Mutating an antibody against a DUF5666 domain

How can an antibody grip a surface made of beta strands and charged loops? Polar groups buried there need new partners to replace water, and nonpolar side chains must fit the space between them. That was the problem posed by this site on a DUF5666 domain-containing protein from Pseudomonadota. All structures and binding outcomes here came from computation, and none was measured.

The target sequence was: MSLRSTAILVAALAIAAGTATAWAHHGWSWAEAEQMQLRGVVKQVQIAPPHPWLDVQTADDGLWRVELGNPSQTQRAGFVEGSAKPGDAVVATGNRSQDRAEKRMKAVQISVGGKTYDIYPERIRR

The starting antibody Fv was: VH: QVQLVQSGGGVVQPRRSLRLSCAASGFTFSSYRMHWVRQAPGKGLEWVAVIRKDGSKQYYADSVKGRFTVSRDNSKNTLYLQMNSLRAEDTSVYYCARLLGNFEVTSLKEIESTTWGQGTLVTVSS VL: QPVLTQPPSASGSPGQRVTISCSGSSSDDRLAWVNWYQQLPGTAPKLLIYSNDKRPSGVPDRFSGSKSGTSASLAISGLQSEDEAVYYCAAAGVNNIQVAVFGGGTKLTVL

The predicted pose of the binder on its target:
Amino acid sequence: MSLRSTAILVAALAIAAGTATAWAHHGWSWAEAEQMQLRGVVKQVQIAPPHPWLDVQTADDGLWRVELGNPSQTQRAGFVEGSAKPGDAVVATGNRSQDRAEKRMKAVQISVGGKTYDIYPERIRR
Amino acid sequence: QVQLVQSGGGVVQPRRSLRLSCAASGFTFSSYRMHWVRQAPGKGLEWVAVIRKDGSKQYYADSVKGRFTVSRDNSKNTLYLQMNSLRAEDTSVYYCARLLGNFEVTSLKEIESTTWGQGTLVTVSS
Amino acid sequence: QPVLTQPPSASGSPGQRVTISCSGSSSDDRLAWVNWYQQLPGTAPKLLIYSNDKRPSGVPDRFSGSKSGTSASLAISGLQSEDEAVYYCAAAGVNNIQVAVFGGGTKLTVL
């Protein structure tokens, strides 16, 4: 199912929230500002619009949806079909959902299959 | 300051029991799985046990399974190791540790906060 | 769980580069990730490298790590006398992520 247009939903909400918007924060309004690291094993990979994603199983914190950039941004980072496979160990750095009951994050960087992919290089904090 | 303070070691005869305690401070204890690791004199590190952050599940090394029990009291920020049916080969320095989780969600602010207790010597001799 | 094999010792002169290996016991049990610990005499271990190749704050960049399939490596460049310690790898296999094991440790001597 490729119908989750995060950009469409965010644009509608951003317009309702205020005139300033501008804009520039599409797809990030649901995520916390604080970055975190998630480590787990890949259970599923989907490379499809609106954002490619991984499902990542953790030891104690359940199954997480790790969203990447839009397709072109994800491809520009070098992440393509075959970059991650079920069973691969993955480290994802990014911003989790503001809804703490939702196990979902937007990744700025992932390491999987022996490679590191900078999905949003400008947002990576050291 | 993040700290793990251990107690409960000593000299004990074979087939007897000891209980080790590990008091945590400076971090949200209930947010982390906790480990016991031991080191026999002049030997390497041996992982002993781990307990999930909510205490719901424990895992043991084969060498101690059935004899040792790890537990925690999150209201007291304390980790325990009950050691029954002690053998000479259990002689070791025992460390409690918050180790970096292999498949856990962690805050970037705490990702580098691997913490070991000071170690507690248990000597099993007749 | 994998058995992690390290050489029991390694040595180098000041300024040189030393590599310490860590190998899993089976091709079917890929390592999920590898952490490295430094243990100075008489002290508890200290995290040196996490998640294969990442350094905690305060660890010099002359320490580096890498992982390939069932094996991992710690490299120390610009070797210094205070690097003399025992180094342990720790890892879990991808098929049993609940627990991790330690390698046997490598005693590094600076000549």

Numbering runs sequentially along each chain. Antibody residues are marked heavy-chain or light-chain, and unmarked residues belong to the target. At the start, the third heavy-chain binding loop, CDR-H3, lay along the strand from Met36 to Val41, while basic antibody residues met Glu34, Asp60, Asp61 and Asp88. Each design was compared with its parent, the best design up to that point.

The first design, heavy-chain Gly101Tyr, Asn102Tyr and Phe103Leu, came out behind in the prediction. In the parent, the glycine backbone hydrogen-bonded to Arg39, the asparagine grazed Arg39 and Gly40, and the phenylalanine lay against Gly40, Val41, Thr58 and Ala59. The mutant could not be placed reliably, so crowding by the tyrosines and loss of the phenylalanine ring were only possible explanations.

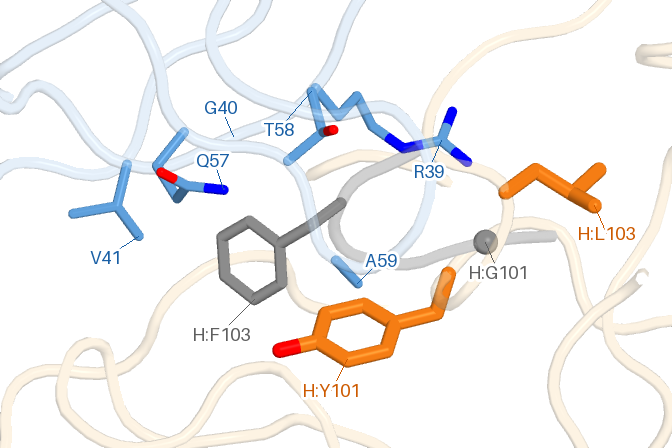
Heavy-chain Phe103Leu and Gly101Tyr, laid onto the parent's pose near Arg39, Val41 and Ala59, with old side chains gray, new ones orange and target residues blue. The close-ups each come from a single predicted structure, whose polar contacts are dashed; the text counts only contacts that most of the models share.

Heavy-chain Val105Tyr and Lys109Tyr, with light-chain Lys54His, were strongly disfavored by the calculation. The valine had nestled among Met36, Leu38, Asp61 and Trp64, the heavy-chain lysine had paired with Glu34, and the light-chain lysine had hardly reached the target. No dependable pose emerged. Tyrosine may have overfilled the valine's niche, but a salt bridge was sacrificed too.

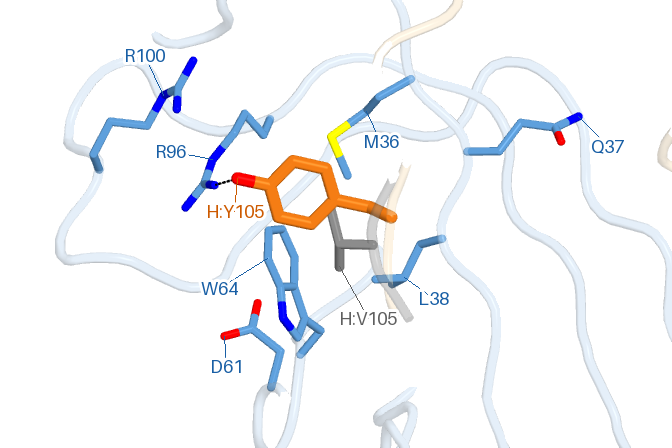
Heavy-chain Val105Tyr near Met36, Leu38, Asp61 and Trp64.

For heavy-chain Glu104Asp alone, the predicted effect was strongly negative. The glutamate had formed a backbone-to-backbone hydrogen bond with Arg39, despite sitting near the like charge of Asp60. Aspartate kept the charge, yet its binding pose was uncertain. Perhaps its shorter side chain, generally less comfortable in strands, unsettled the backbone pairing.

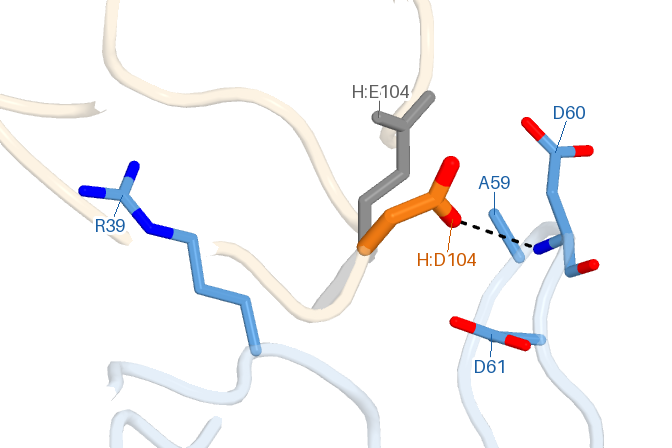
Heavy-chain Glu104Asp near Arg39, Asp60 and Asp61.

Heavy-chain Arg33Asn, Asn102Ile and Leu108Phe together were expected to reduce affinity sharply. They removed an arginine salt-bridged to Asp60, replaced the marginal asparagine, and put a ring where leucine had met Gln35, Met36 and Thr93. With no trustworthy pose, lost charge and added bulk both remained suspects.

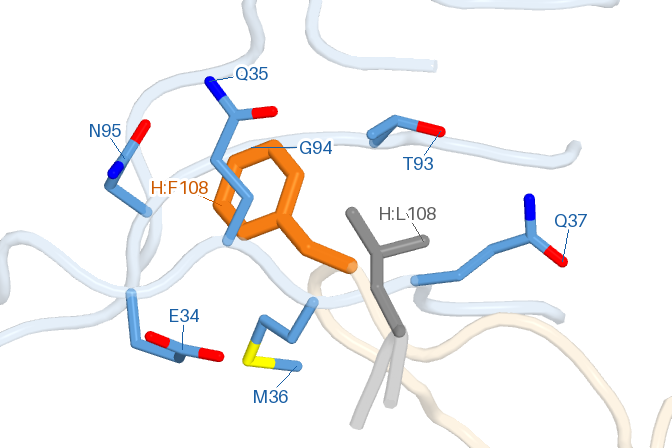
Heavy-chain Leu108Phe, laid onto the parent's pose near Gln35, Met36 and Thr93.

The next design, heavy-chain Leu100Phe and Ile111Phe with light-chain Ile97Pro, was predicted to be very harmful. The original side chains had rested against Arg39, Gln37 and Ala59, respectively. Rigid rings might have fitted those surfaces poorly, and proline might have bent the light-chain loop, but the model gave no clear arrangement to inspect.

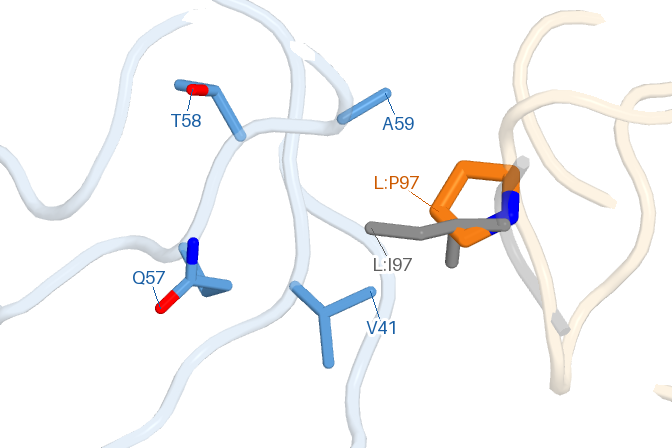
Light-chain Ile97Pro near Val41, Thr58 and Ala59.

Heavy-chain Ser107Pro was favored by the calculation and gave a new parent. Serine had only brushed Met36, whereas proline packed against it. Its ring offered a nonpolar surface to the methionine and restricted the backbone, which plausibly helped hold CDR-H3 in its binding shape.

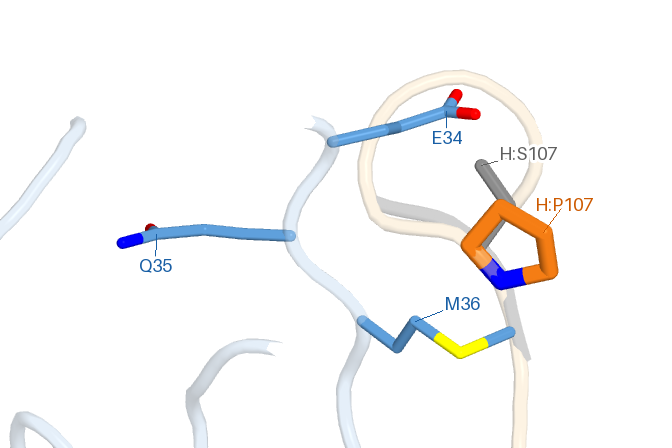
Heavy-chain Ser107Pro beside Glu34, Gln35 and Met36.

On that background, heavy-chain Val105Phe and Thr106Asp had a negative predicted effect. Phenylalanine reached Trp64 and Arg96 but gave up the valine's contacts with Met36, Leu38 and Asp61. Aspartate lost the threonine's backbone pairing with Gln37 and its hydrogen bond to Arg39. The loop seemed to have slipped off the strand, and new light-chain contacts apparently did not compensate.

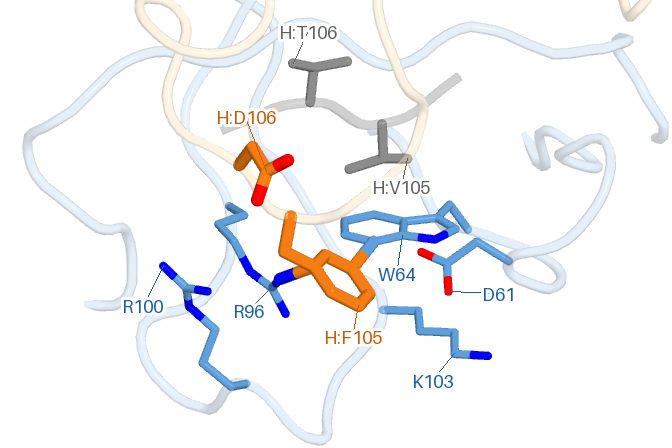
Heavy-chain Val105Phe and Thr106Asp near Asp61, Trp64 and Arg96, with the parent laid onto the new pose.

Heavy-chain Arg52Lys and Thr106Val, with light-chain Trp33Glu, came out ahead in the prediction, and all three were carried forward. Lysine stayed against Asp60 but lost the arginine's salt bridge and its hydrogen bond to the Ala59 backbone. Valine kept the backbone pairing with Gln37 while giving up the hydrogen bond to Arg39. Where tryptophan had covered Arg39, Gly40 and Ala89, glutamate formed a salt bridge with Arg39 and touched Val91. That charge pairing was an attractive explanation, although it was never tested alone.

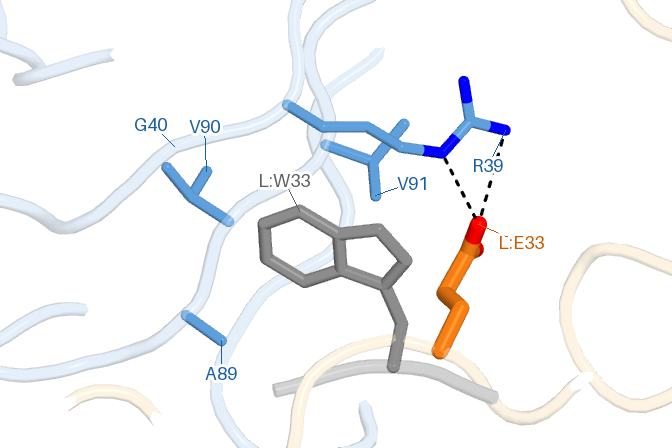
Light-chain Trp33Glu near Arg39, Ala89 and Val91.

Heavy-chain Leu108Phe, now with light-chain Arg30Phe and Ser51Leu, fell far behind in the prediction. The heavy-chain phenylalanine kept a backbone bond to Gln35 but traded Thr93 for Arg125. Replacing the light-chain arginine erased its bonds to Gly87 and Asp88, and replacing the serine exchanged a hydrogen bond to Arg39 for contact with Val91. The pose shifted, possibly because those polar anchors were gone.

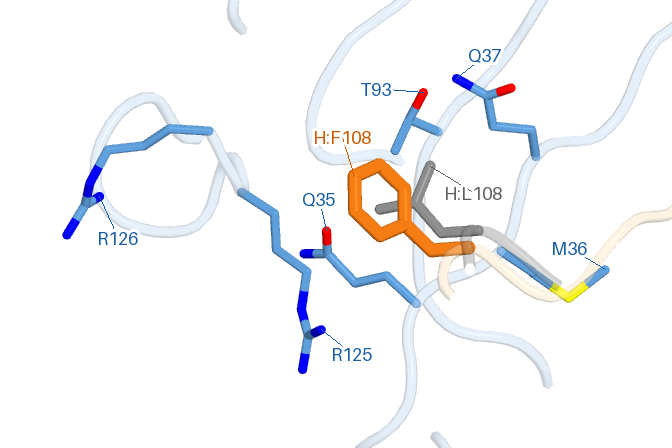
Heavy-chain Leu108Phe near Gln35, Thr93 and Arg125.

Heavy-chain Gly101Gln and Leu108Ala, with light-chain Leu31Trp, were predicted to be harmless but brought no clear gain, so the parent stayed. The glutamine and tryptophan, like their predecessors, only skimmed Arg39 and Ala89, respectively. Alanine lost Thr93 but touched Met36 and kept the backbone bond to Gln35, suggesting that a large side chain was not essential there.

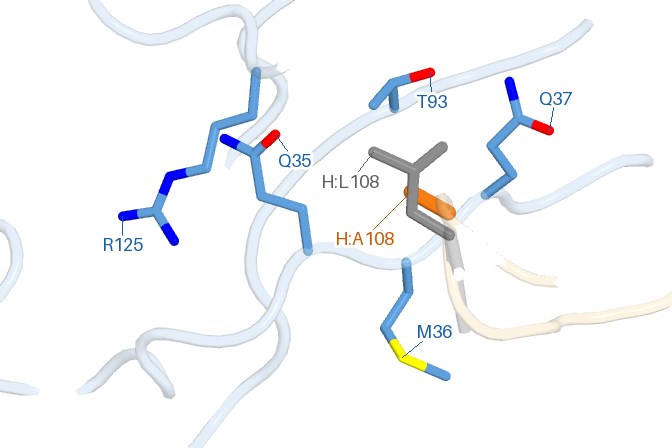
Heavy-chain Leu108Ala near Gln35, Met36 and Thr93.

Pairing heavy-chain Leu108Ala with heavy-chain Val105Gln was expected to reduce affinity greatly. The pose became unreliable. Since the alanine had just been tolerated in other company, suspicion fell on glutamine, which would bring a longer, polar side chain into the valine's largely nonpolar niche beside Met36, Leu38 and Trp64.

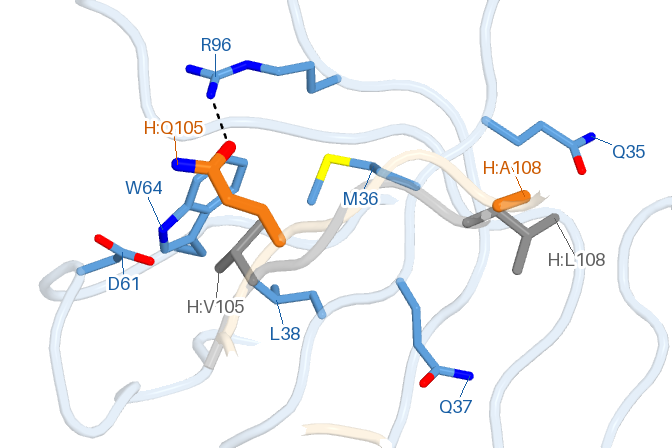
Heavy-chain Val105Gln and Leu108Ala near Gln35, Met36, Leu38 and Trp64.

Heavy-chain Val106Leu with light-chain Val99Ala was expected to enhance affinity greatly, and this design became the parent. Leucine preserved the backbone bond to Gln37, and neither light-chain side chain made lasting contact with the target. Nearby, heavy-chain Phe103 gained Ala89 and the backbone of heavy-chain Val105 bonded to Asp61, while heavy-chain Lys53 lost its salt bridge to that residue. The loop may have seated better, but the contacts did not explain so large a gain.

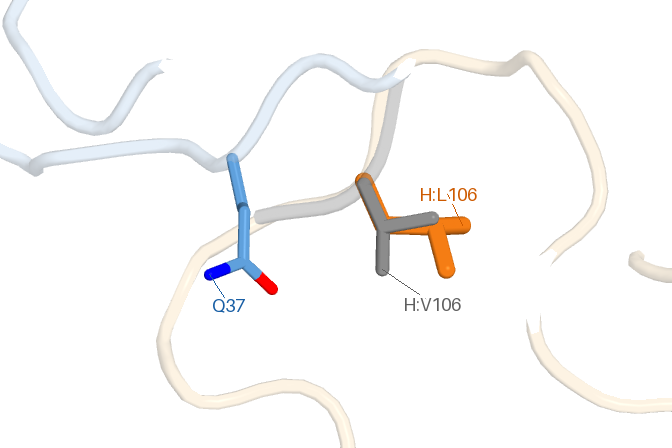
Heavy-chain Val106Leu beside Gln37.

The calculation strongly disfavored heavy-chain Pro107Ser and Leu108Pro combined with light-chain Arg30Glu. It found no convincing pose. The helpful proline was gone, and the new one lacked the amide hydrogen that leucine could offer in backbone pairing with Gln35. Glutamate also put a negative charge where arginine had lain against Gly87 and Asp88. Any of these could have contributed.

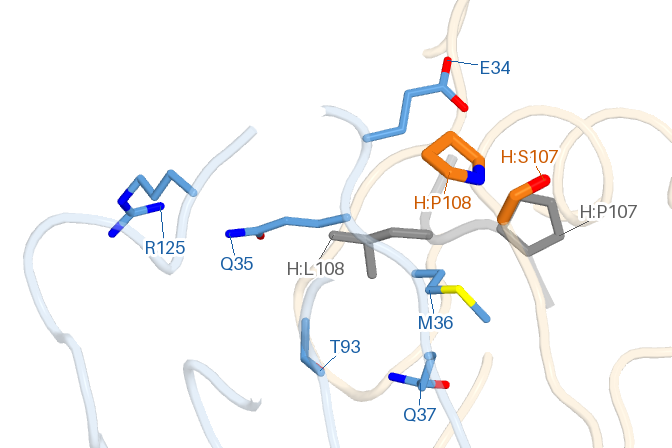
Heavy-chain Leu108Pro and Pro107Ser near Gln35, Met36 and Thr93.

Heavy-chain Leu106Pro with light-chain Leu31Pro and Val94Ile had a large negative predicted effect. In the parent, the light-chain leucine had grazed Ala89 and the valine had leaned on it. The mutant's placement was uncertain, but a heavy-chain proline here could well have interrupted the backbone pairing with Gln37.

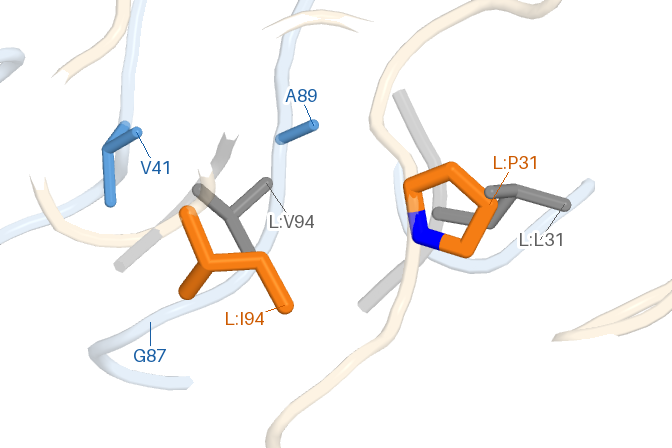
Light-chain Val94Ile and Leu31Pro, laid onto the parent's pose near Val41, Gly87 and Ala89.

Heavy-chain Leu106Tyr and Leu108Ile came out far behind in the prediction. Both positions kept their contacts, including the backbone bonds to Gln37 and Gln35, which left the result largely unexplained. Elsewhere, heavy-chain Phe103 lost Ala89 and light-chain Gln98 lost its hydrogen bond to Ala59, while salt bridges to Asp60 and Asp61 returned.

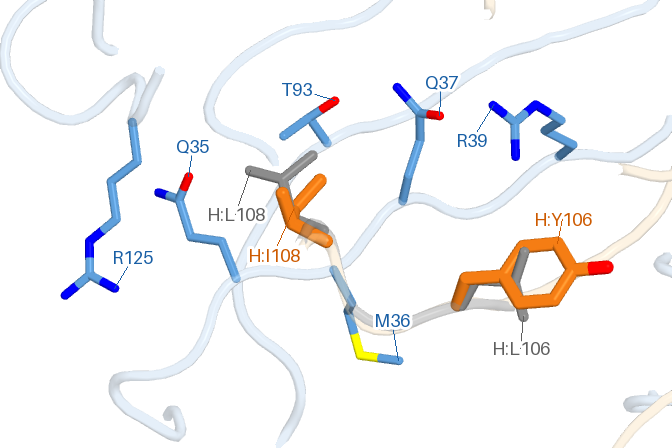
Heavy-chain Leu108Ile and Leu106Tyr near Gln35, Gln37 and Thr93.

Heavy-chain Phe103Tyr with light-chain Glu33Ile and Gln98Asn was predicted to be very harmful. Tyrosine kept most of the ring's contacts but exchanged packing on Ala89 for Ala59. Isoleucine touched Arg39 and Val91 without being able to form the salt bridge, and the shorter asparagine lost the hydrogen bond to the Ala59 backbone. These losses probably outweighed the salt bridges regained at Asp60 and Asp61.

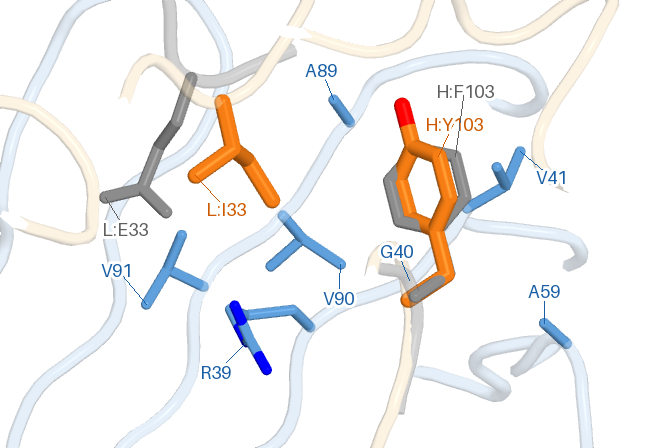
Heavy-chain Phe103Tyr and light-chain Glu33Ile near Arg39, Val41, Ala59 and Val91.

The best design overall was therefore the one that introduced heavy-chain Val106Leu and light-chain Val99Ala. It also carried heavy-chain Arg52Lys and Ser107Pro and light-chain Trp33Glu. Its interface was modelled with confidence, and it came out far ahead of the start in the prediction.

Its sequence was: VH: QVQLVQSGGGVVQPRRSLRLSCAASGFTFSSYRMHWVRQAPGKGLEWVAVIKKDGSKQYYADSVKGRFTVSRDNSKNTLYLQMNSLRAEDTSVYYCARLLGNFEVLPLKEIESTTWGQGTLVTVSS VL: QPVLTQPPSASGSPGQRVTISCSGSSSDDRLAEVNWYQQLPGTAPKLLIYSNDKRPSGVPDRFSGSKSGTSASLAISGLQSEDEAVYYCAAAGVNNIQAAVFGGGTKLTVL

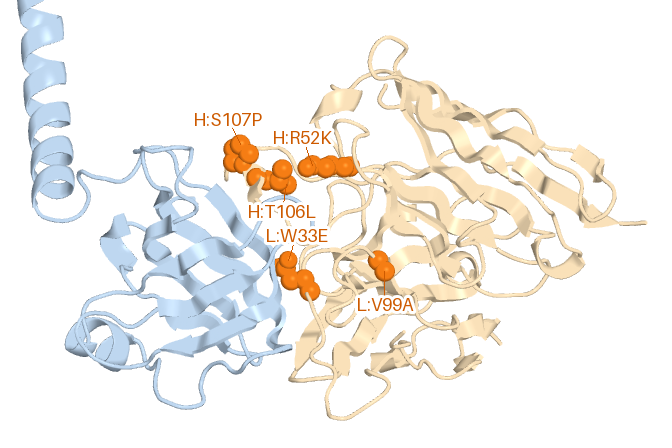
The whole final complex, with the target pale blue, the antibody pale orange and side chains that differ from the start as orange spheres.

What, then, did this target want? The predictions favored a CDR-H3 that paired its backbone with Arg39, Gln37 and Gln35 through heavy-chain Glu104, Leu106 and Leu108. They favored a phenylalanine at heavy-chain 103 against Gly40, Val41 and Ala89, a small nonpolar valine at heavy-chain 105 beside Leu38 and Trp64, and proline at heavy-chain 107. Around that core, the preferred design met Arg39 with acidic light-chain Glu33 and heavy-chain Glu112, and met Asp60 and Asp88 with basic heavy-chain Arg33 and light-chain Arg30. Light-chain Gln98 supplied a hydrogen bond to the Ala59 backbone.

The predictions argued against aspartate at heavy-chain 104. Less directly, because the mutations came in groups, they argued against bulky or polar residues at heavy-chain 105, proline or aromatic rings at heavy-chain 106 and 108, and removing the charged partners of Arg39 and Asp88. Extra salt bridges did not guarantee better predicted binding, and the favored designs all preserved the fit of the loop along the strand.